Biochemist: The target is ribosomal silencing factor RsfS: MEEGERRRLRLFLDSIAEKKGERTVVLDLRELSTTVDYFVITEGSTDKQVEAIAVNIMERLDGPAPITEGLDSKRWVVLDYGDVMIHIFQPEVRRFYDLEGLWGETELEVDGGTSS

The starting design is a 93-residue minibinder: MKLERIEKVLRKEVEKAKKSPEKRKKFVDKIKELLEELIEKVKGNPLAVAALKWGIKVAENDLDNFLTMAHIIIRLEALEDEFAEIAKKVKKQ

Folding the sequences together gives this model.
């Protein structure tokens, strides 16, 4: 992982933590996708919290705005920054779709550092 | 961008589908048919197959998240051309 990538991922993670996002994981997709490097997946328990997480990320990230999906419903919000795609779920939706299970062998260790 | 054009078409068709249960069923049946056809074309790629099966589950259960699912699948599996054709076929009905 390049230093600039690590710094940018930390900014996403810090922005999520400021709004108390829960069960946050980073999936490394670089061996599986040619177009997306990382998923960052987190939870907000209410519409208000999901929106707060999304807005805080967008306010703290410099540069081009992400492509967004799901901002109206706030049950599953995607912020697509190109190389990094942020997923903000309410817990029921996360369990039902099991997005990380689709690619589940790719999870990075976030809380003690990452390999690469 | 091609993804943005695909999403614009699909969003309009989703909004039409939400206007009645009959339109919703017609849209979901067509999407399922088209995704099943695409699964057959990519069955040598098990990750693409898994993603498209997941997409059928989303289409059947939650149209509000259909565009989110399509976005993810197109980005991860580089299926812009295939989803452009799906958008075109759905628009025609």
């Amino acid at each position: 992982m390049e230093e600039g990538e690590r710094r940018r991922l930390r900014l996403f993670l810090d922005s999520i933590a400021e709004k108390k996002g829960e069960r946050t994981v980073v999936l490394d997709l670089r061996e599986l996708s040619t177009t997306v490097d990382y998923f960052v997946i987190t939870e907000g328990s209410t519409d208000k919290q999901v929106e707060a997480i999304a807005v805080n990320i967008m306010e703290r990230l410099d540069g081009p705005a992400p492509i967004t999906e799901g901002l109206d419903s706030k049950r599953w919000v995607v912020l697509d920054y190109g190389d990094v795609m942020i997923h903000i779920f309410q817990p029921e939706v996360r369990r039902f779709y099991d997005l990380e299970g689709l690619w589940g062998e790719t999870e990075l260790e976030v809380d003690g550092g990452t390999s690469s | 961008m091609k993804l943005e054009r695909i999403e614009k078409v699909l969003r309009k068709e989703v909004e039409k589908a939400k206007k009645s249960p009959e339109k919703r069923k017609k849209f979901v049946d067509k999407i399922k048919e088209l995704l099943e056809e695409l699964i057959e074309k990519v069955k040598g790629n098990p990750l693409a197959v898994a993603a498209l099966k997941w997409g059928i589950k989303v289409a059947e259960n939650d149209l509000d998240n259909f565009l989110t699912m399509a976005h993810i699948i197109i980005r991860l599996e580089a299926l812009e051309d295939e989803f452009a054709e799906i958008a075109k076929k759905v628009k025609k009905q």

How does it sit?

Structural biologist: Every structure and binding outcome here is a computed prediction, not a measurement. The binder mainly uses helices 3 and 4. Helix 3 lies against the target's Phe96, Tyr97 and Trp103, while helix 4 crosses strands bearing Trp76, Asp80 and His87. Each chain has an Arg75: the binder's pairs with target Asp80, and the target's with binder Asp62.

Biochemist: What does N61M+I72F do in the first round?

Structural biologist: Predicted binding is unchanged, so neither is kept. Binder residue 61 touches target Phe96 either way. Phe72 trades the target's Trp76 for Phe39, Leu99, Leu102 and Trp103, but binder Leu76 loses Val36 and Phe39, perhaps cancelling the gain.

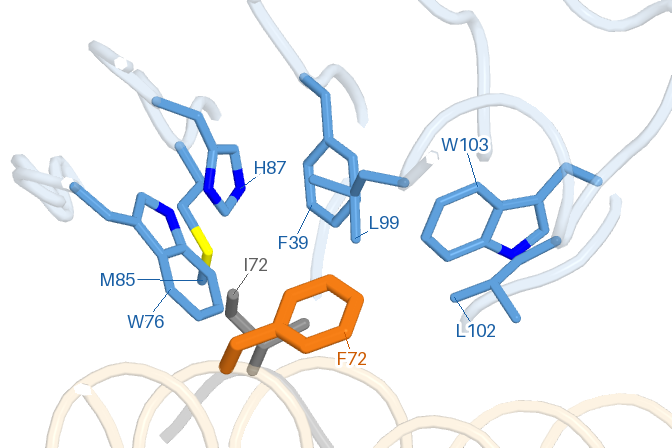
I72F, with the old side chain gray, the new one orange and target residues, including Phe39, His87 and Trp103, blue. These views use one predicted model apiece and draw its polar contacts as dashes; the description keeps to bonds found in a majority of the models.

Biochemist: And L76V, on helix 4?

Structural biologist: Predicted binding is improved, making this the best design so far. Valine keeps leucine's contacts with target Val36, Phe39 and Trp103 and adds Leu29. The shorter side chain may settle more easily into this hydrophobic patch.

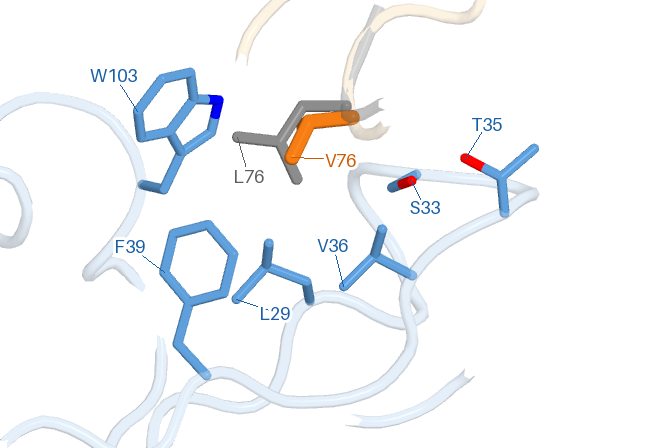
L76V among target Leu29, Val36, Phe39 and Trp103.

Biochemist: What about adding E77Y?

Structural biologist: It leaves predicted binding unchanged and is dropped. Tyrosine preserves glutamate's hydrogen bond to target Trp103 and also leans against that ring, but binder Leu47, Trp54 and Ile72 lose touch with it.

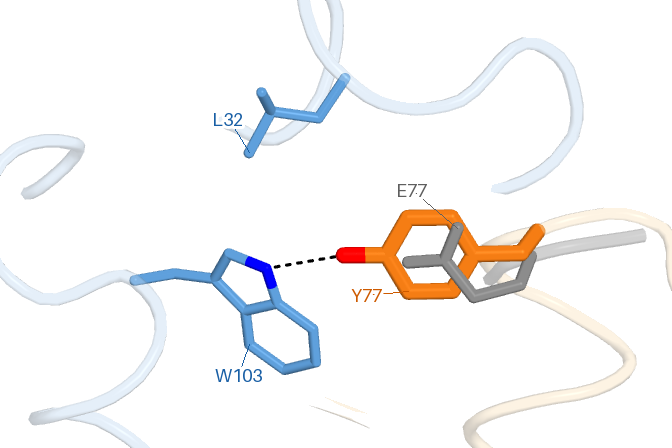
E77Y beside target Leu32 and Trp103.

Biochemist: How does M1V+R75H fare?

Structural biologist: Predicted binding is greatly reduced. Binder residue 1 has no lasting target contact either way, so suspicion falls on His75. Shorter and mostly neutral, it replaces the salt bridge to target Asp80 with a hydrogen bond and loses the bond to Gly82's backbone.

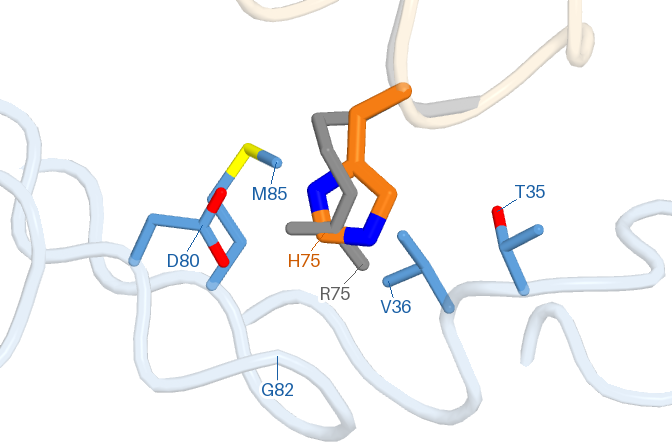
R75H near target Thr35, Asp80 and Gly82.

Biochemist: And T68V?

Structural biologist: That change is computed to be unfavorable. Valine swaps threonine's hydroxyl for a methyl and still meets target Glu69 and Trp76, so local contacts don't explain it. Elsewhere, binder Leu47 and Trp54 lose target Trp103.

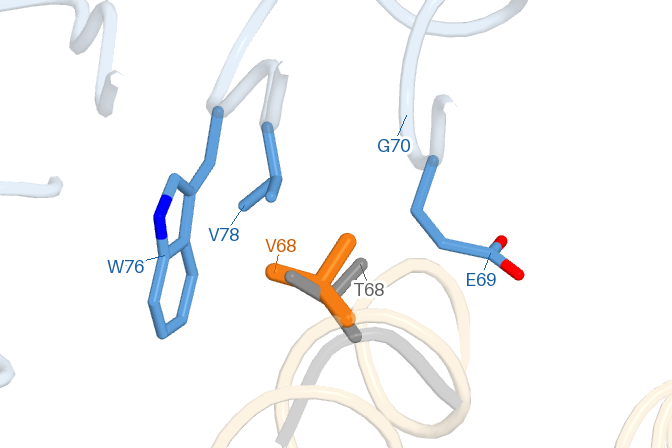
T68V beside target Glu69, Trp76 and Val78.

Biochemist: What happens with R75S?

Structural biologist: Predicted binding is reduced. Ser75 hydrogen-bonds to the target loop at Thr34 and Thr35, but gives up the Asp80 salt bridge and the contacts with Val36 and Met85. Arginine's reach and charge probably both matter.

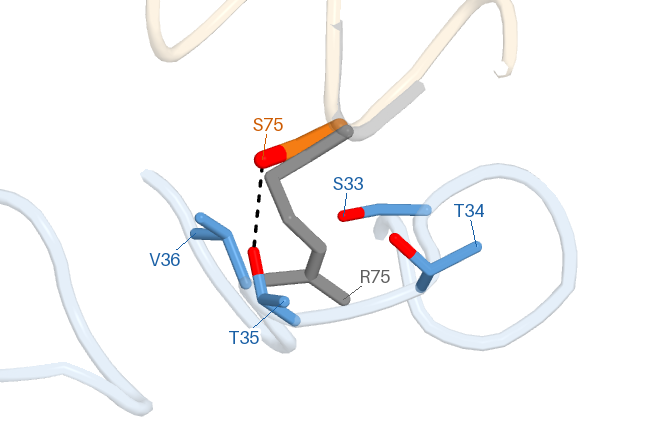
R75S near target Thr34 and Thr35, with the old binder laid onto the new pose.

Biochemist: And V58M+R75Y?

Structural biologist: The pair is computed to be strongly unfavorable. Binder Val58 touches target Tyr97 and binder Arg75 pairs with Asp80 beforehand, but the variant cannot be placed reliably, so its contacts are unknown. Losing the charge is a plausible cause, though Met58 may contribute.

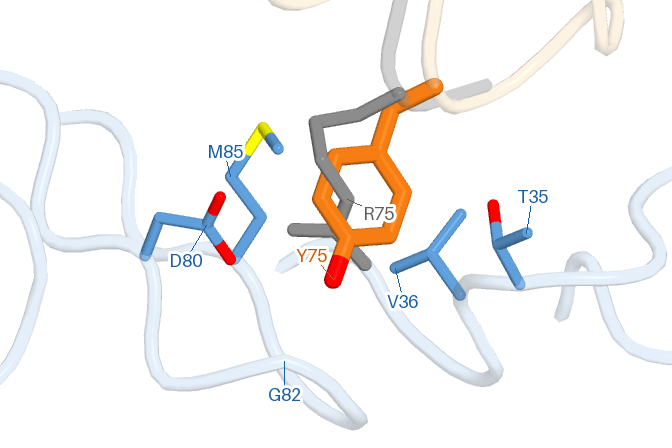
R75Y with target Val36, Asp80 and Met85.

Biochemist: What does T68V+R75K give?

Structural biologist: Reduced predicted binding. Lysine keeps the salt bridge to target Asp80 but lacks arginine's side-chain hydrogen bonds to the backbones of Thr35 and Gly82. Val68 adds target Val78. Since T68V alone is also unfavorable, lysine's share is unclear.

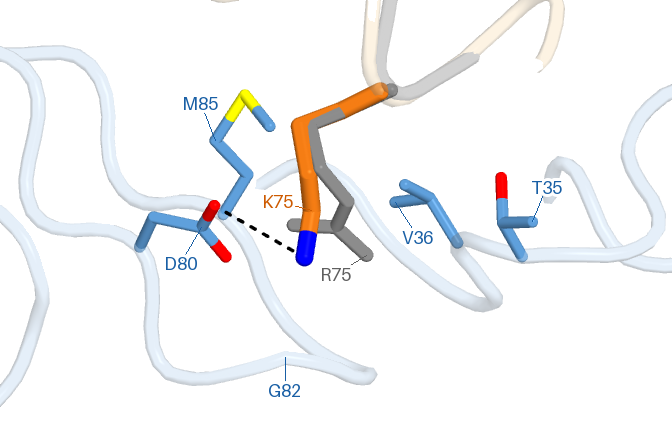
R75K near target Thr35, Asp80 and Gly82.

Biochemist: How about N65D?

Structural biologist: It is computed to be favorable and joins Val76 in the best design so far. Aspartate retains asparagine's contact with target Trp76 and hydrogen bond to Tyr97. Its charge adds a salt bridge to the target's Arg75, the likely source of the gain.

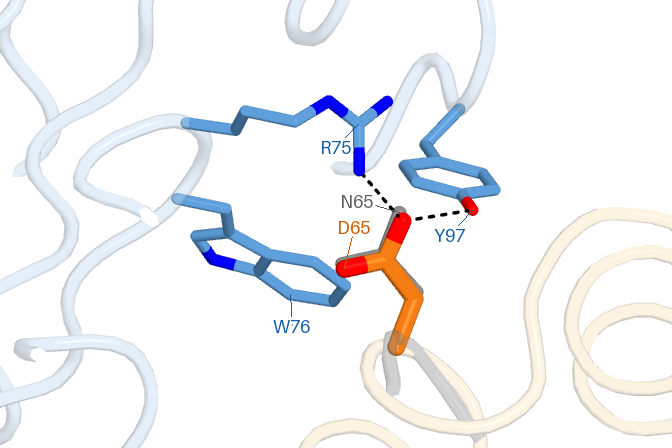
N65D beside target Arg75, Trp76 and Tyr97.

Biochemist: And D65E at the same position?

Structural biologist: Predicted binding is unchanged, so Asp65 stays. Glutamate makes the same contacts, suggesting that charge matters more than length here, although binder Asp62 loses its own salt bridge to target Arg75.

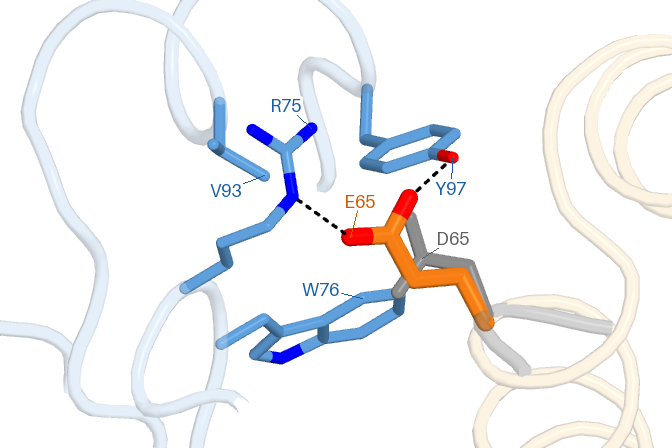
D65E beside target Arg75, Trp76 and Tyr97.

Biochemist: What does V76D do?

Structural biologist: Predicted binding is sharply reduced. The backbone hydrogen bond to target Ser33 survives, but contact with Val36 goes. A carboxylate now lies against target Phe39 and Trp103, where shedding its water is probably costly.

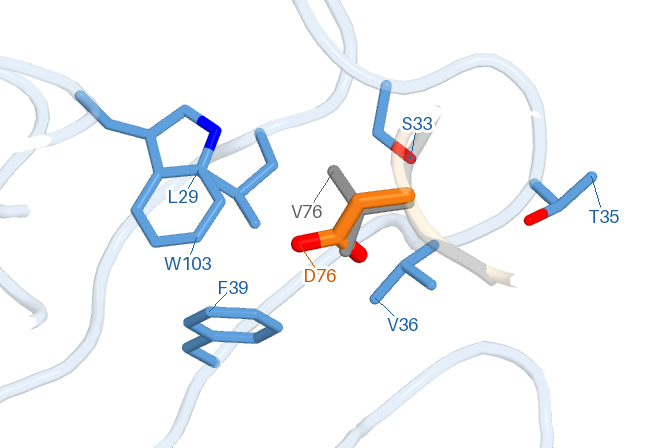
V76D among target Val36, Phe39 and Trp103.

Biochemist: And the round with W54F+V76L?

Structural biologist: It is computed to be unfavorable. On helix 3, Phe54 loses tryptophan's contacts with target Trp76 and Leu99 and its hydrogen bond to Tyr97's backbone. Leu76 keeps valine's partners but undoes an earlier gain, so either change may contribute.

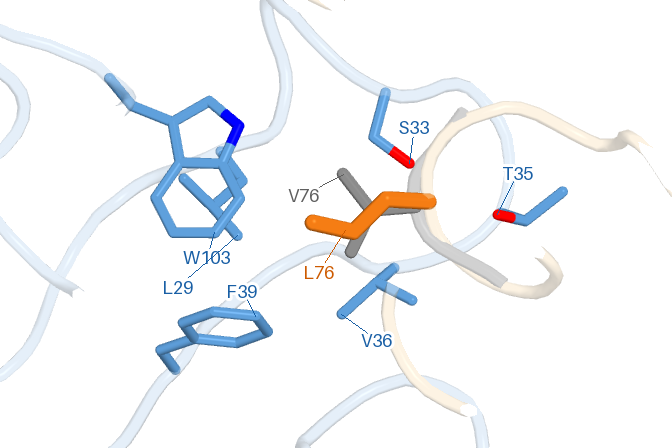
V76L among target Val36, Phe39 and Trp103.

Biochemist: What about A51M+I72V?

Structural biologist: Predicted binding is greatly improved, and both carry forward. Met51 touches target Trp103 as alanine does, but has more nonpolar surface to offer. Val72 keeps target His87, leaves Trp76 and Trp103, and gains Met85. A larger side chain on helix 3 may complement a smaller one on helix 4, but their effects can't be separated.

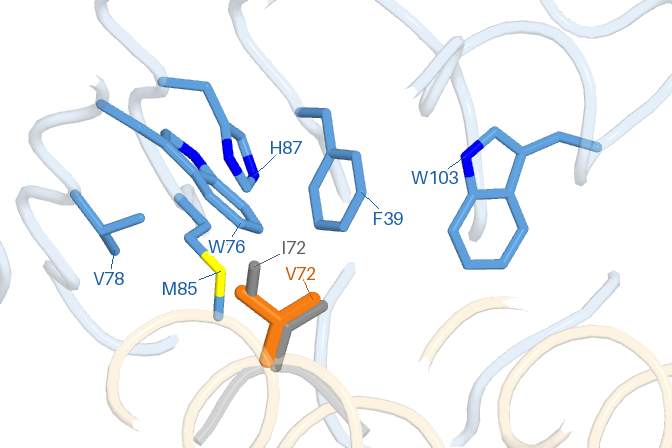
I72V near target Trp76, Met85, His87 and Trp103.

Biochemist: How does T68M compare with that design?

Structural biologist: Predicted binding holds level, and Thr68 stays. Methionine adds target Gly70 to threonine's partners, while binder Val72 loses Met85 and His87, possibly an even trade.

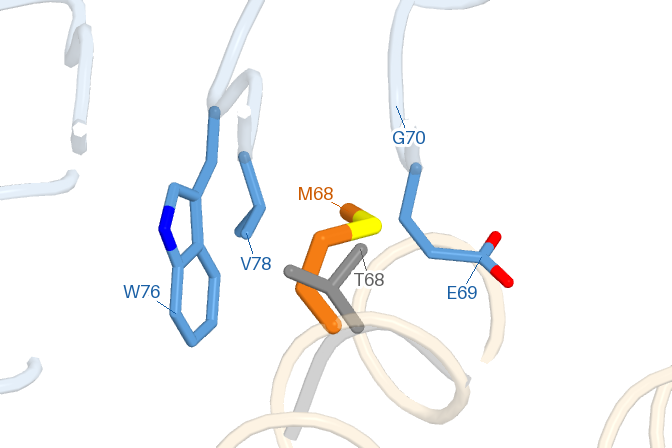
T68M beside target Glu69, Gly70 and Trp76.

Biochemist: And D62S, in the loop before helix 4?

Structural biologist: It is computed to be neutral and isn't kept. Serine loses the salt bridge to target Arg75 and only grazes that residue and Tyr97. Binder Asp65 may be partner enough for the arginine.

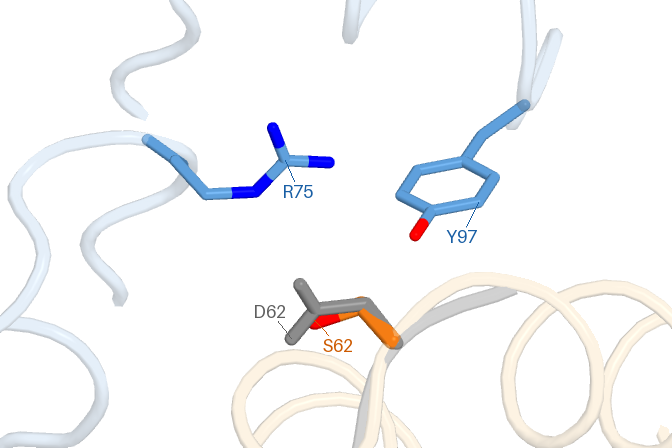
D62S near target Arg75 and Tyr97.

Biochemist: What comes of E7M+W54L?

Structural biologist: Predicted binding is improved, so both enter the best design so far. On helix 1, Met7 rests against target Glu69, replacing a glutamate that probably repels it. Leu54 keeps target Tyr97, Leu99 and Leu102 while losing Trp76 and the hydrogen bond to Tyr97's backbone. Relieved repulsion could explain the gain, but neither change appears alone.

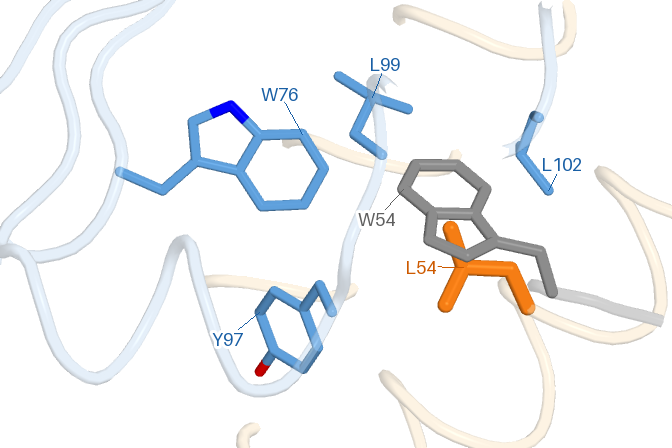
W54L among target Trp76, Tyr97, Leu99 and Leu102.

Biochemist: And A50P+T68V?

Structural biologist: Predicted binding is unchanged, and the pair is set aside. Binder residue 50 only brushes target Leu102 either way. Val68 keeps threonine's neighbors but loses its hydrogen bond to target Trp76's backbone. The contacts don't explain why valine is tolerated here and not earlier.

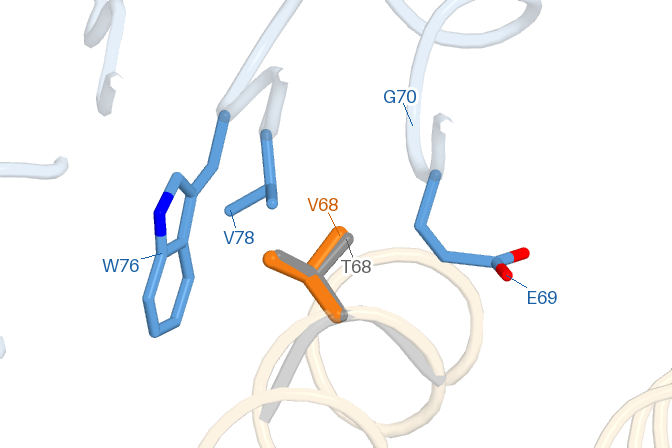
T68V beside target Glu69, Trp76 and Val78.

Biochemist: What does M51L+D65N do?

Structural biologist: Together they are computed to be neutral, so neither is kept. Leu51 holds target Trp103 and adds Leu102. Asn65 loses the salt bridge to target Arg75, but binder Asp64 forms one, which may compensate.

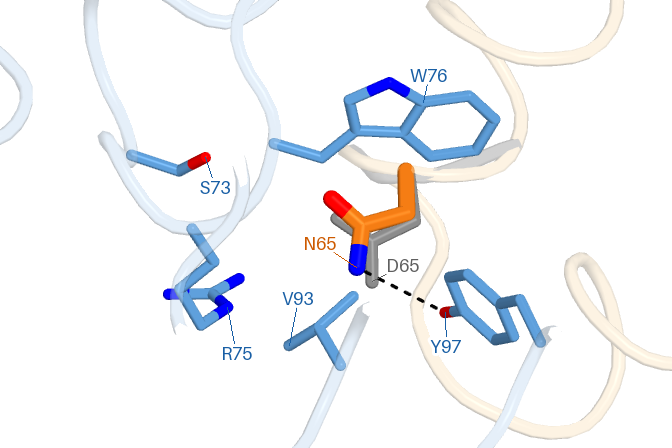
D65N near target Arg75, Trp76 and Tyr97.

Biochemist: And D64N?

Structural biologist: Predicted binding stays about the same, and Asp64 remains. Both side chains touch target Ser73, so this charge seems dispensable while binder Asp65 is present.

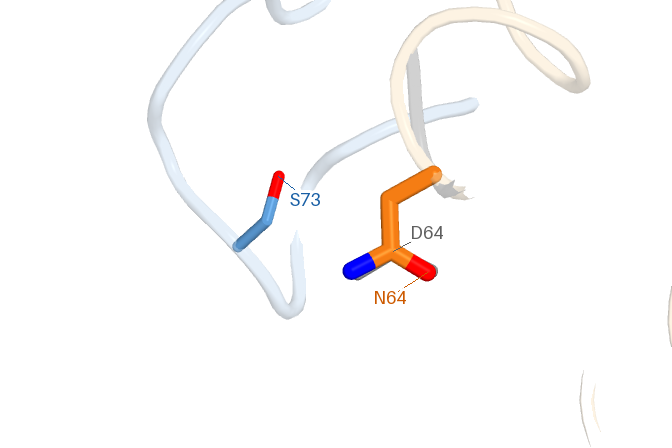
D64N beside target Ser73.

Biochemist: Which design is best overall?

Structural biologist: The one carrying E7M+A51M+W54L+N65D+I72V+L76V, whose predicted binding is greatly improved over the start, with a confidently modeled interface: MKLERIMKVLRKEVEKAKKSPEKRKKFVDKIKELLEELIEKVKGNPLAVAMLKLGIKVAENDLDDFLTMAHVIIRVEALEDEFAEIAKKVKKQ

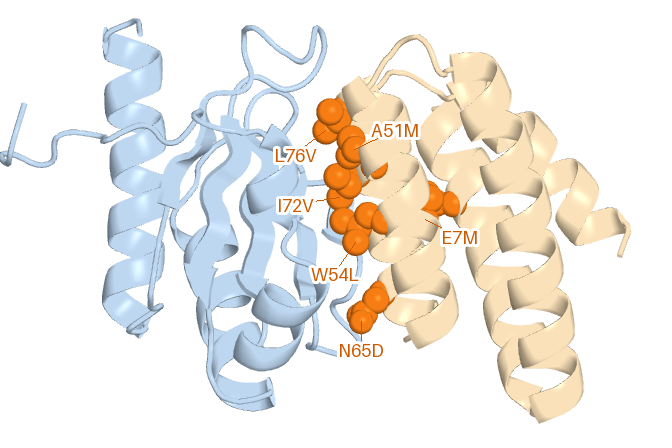
The final complex, with the target pale blue, the binder pale orange and side chains that differ from the start as orange spheres.

Biochemist: So what does this target want from a binder?

Structural biologist: The predictions favor arginine at binder position 75, reaching target Asp80 and the nearby backbone, and a compact hydrophobic residue at 76, against Val36, Phe39 and Trp103. They favor an acidic residue at 65, facing the target's Arg75. Threonine is the safest choice at 68.

Two further preferences rest on paired changes. One is methionine at 51, against target Trp103, with valine at 72. The other is methionine at 7, beside target Glu69, with leucine at 54, against Tyr97 and Leu99.

Binder positions 62 and 64 each tolerate a neutral polar residue, and extra aromatic bulk at 72 or 77 shows no computed benefit. Above all, the predictions argue against replacing the binder's Arg75 or putting a negative charge at 76.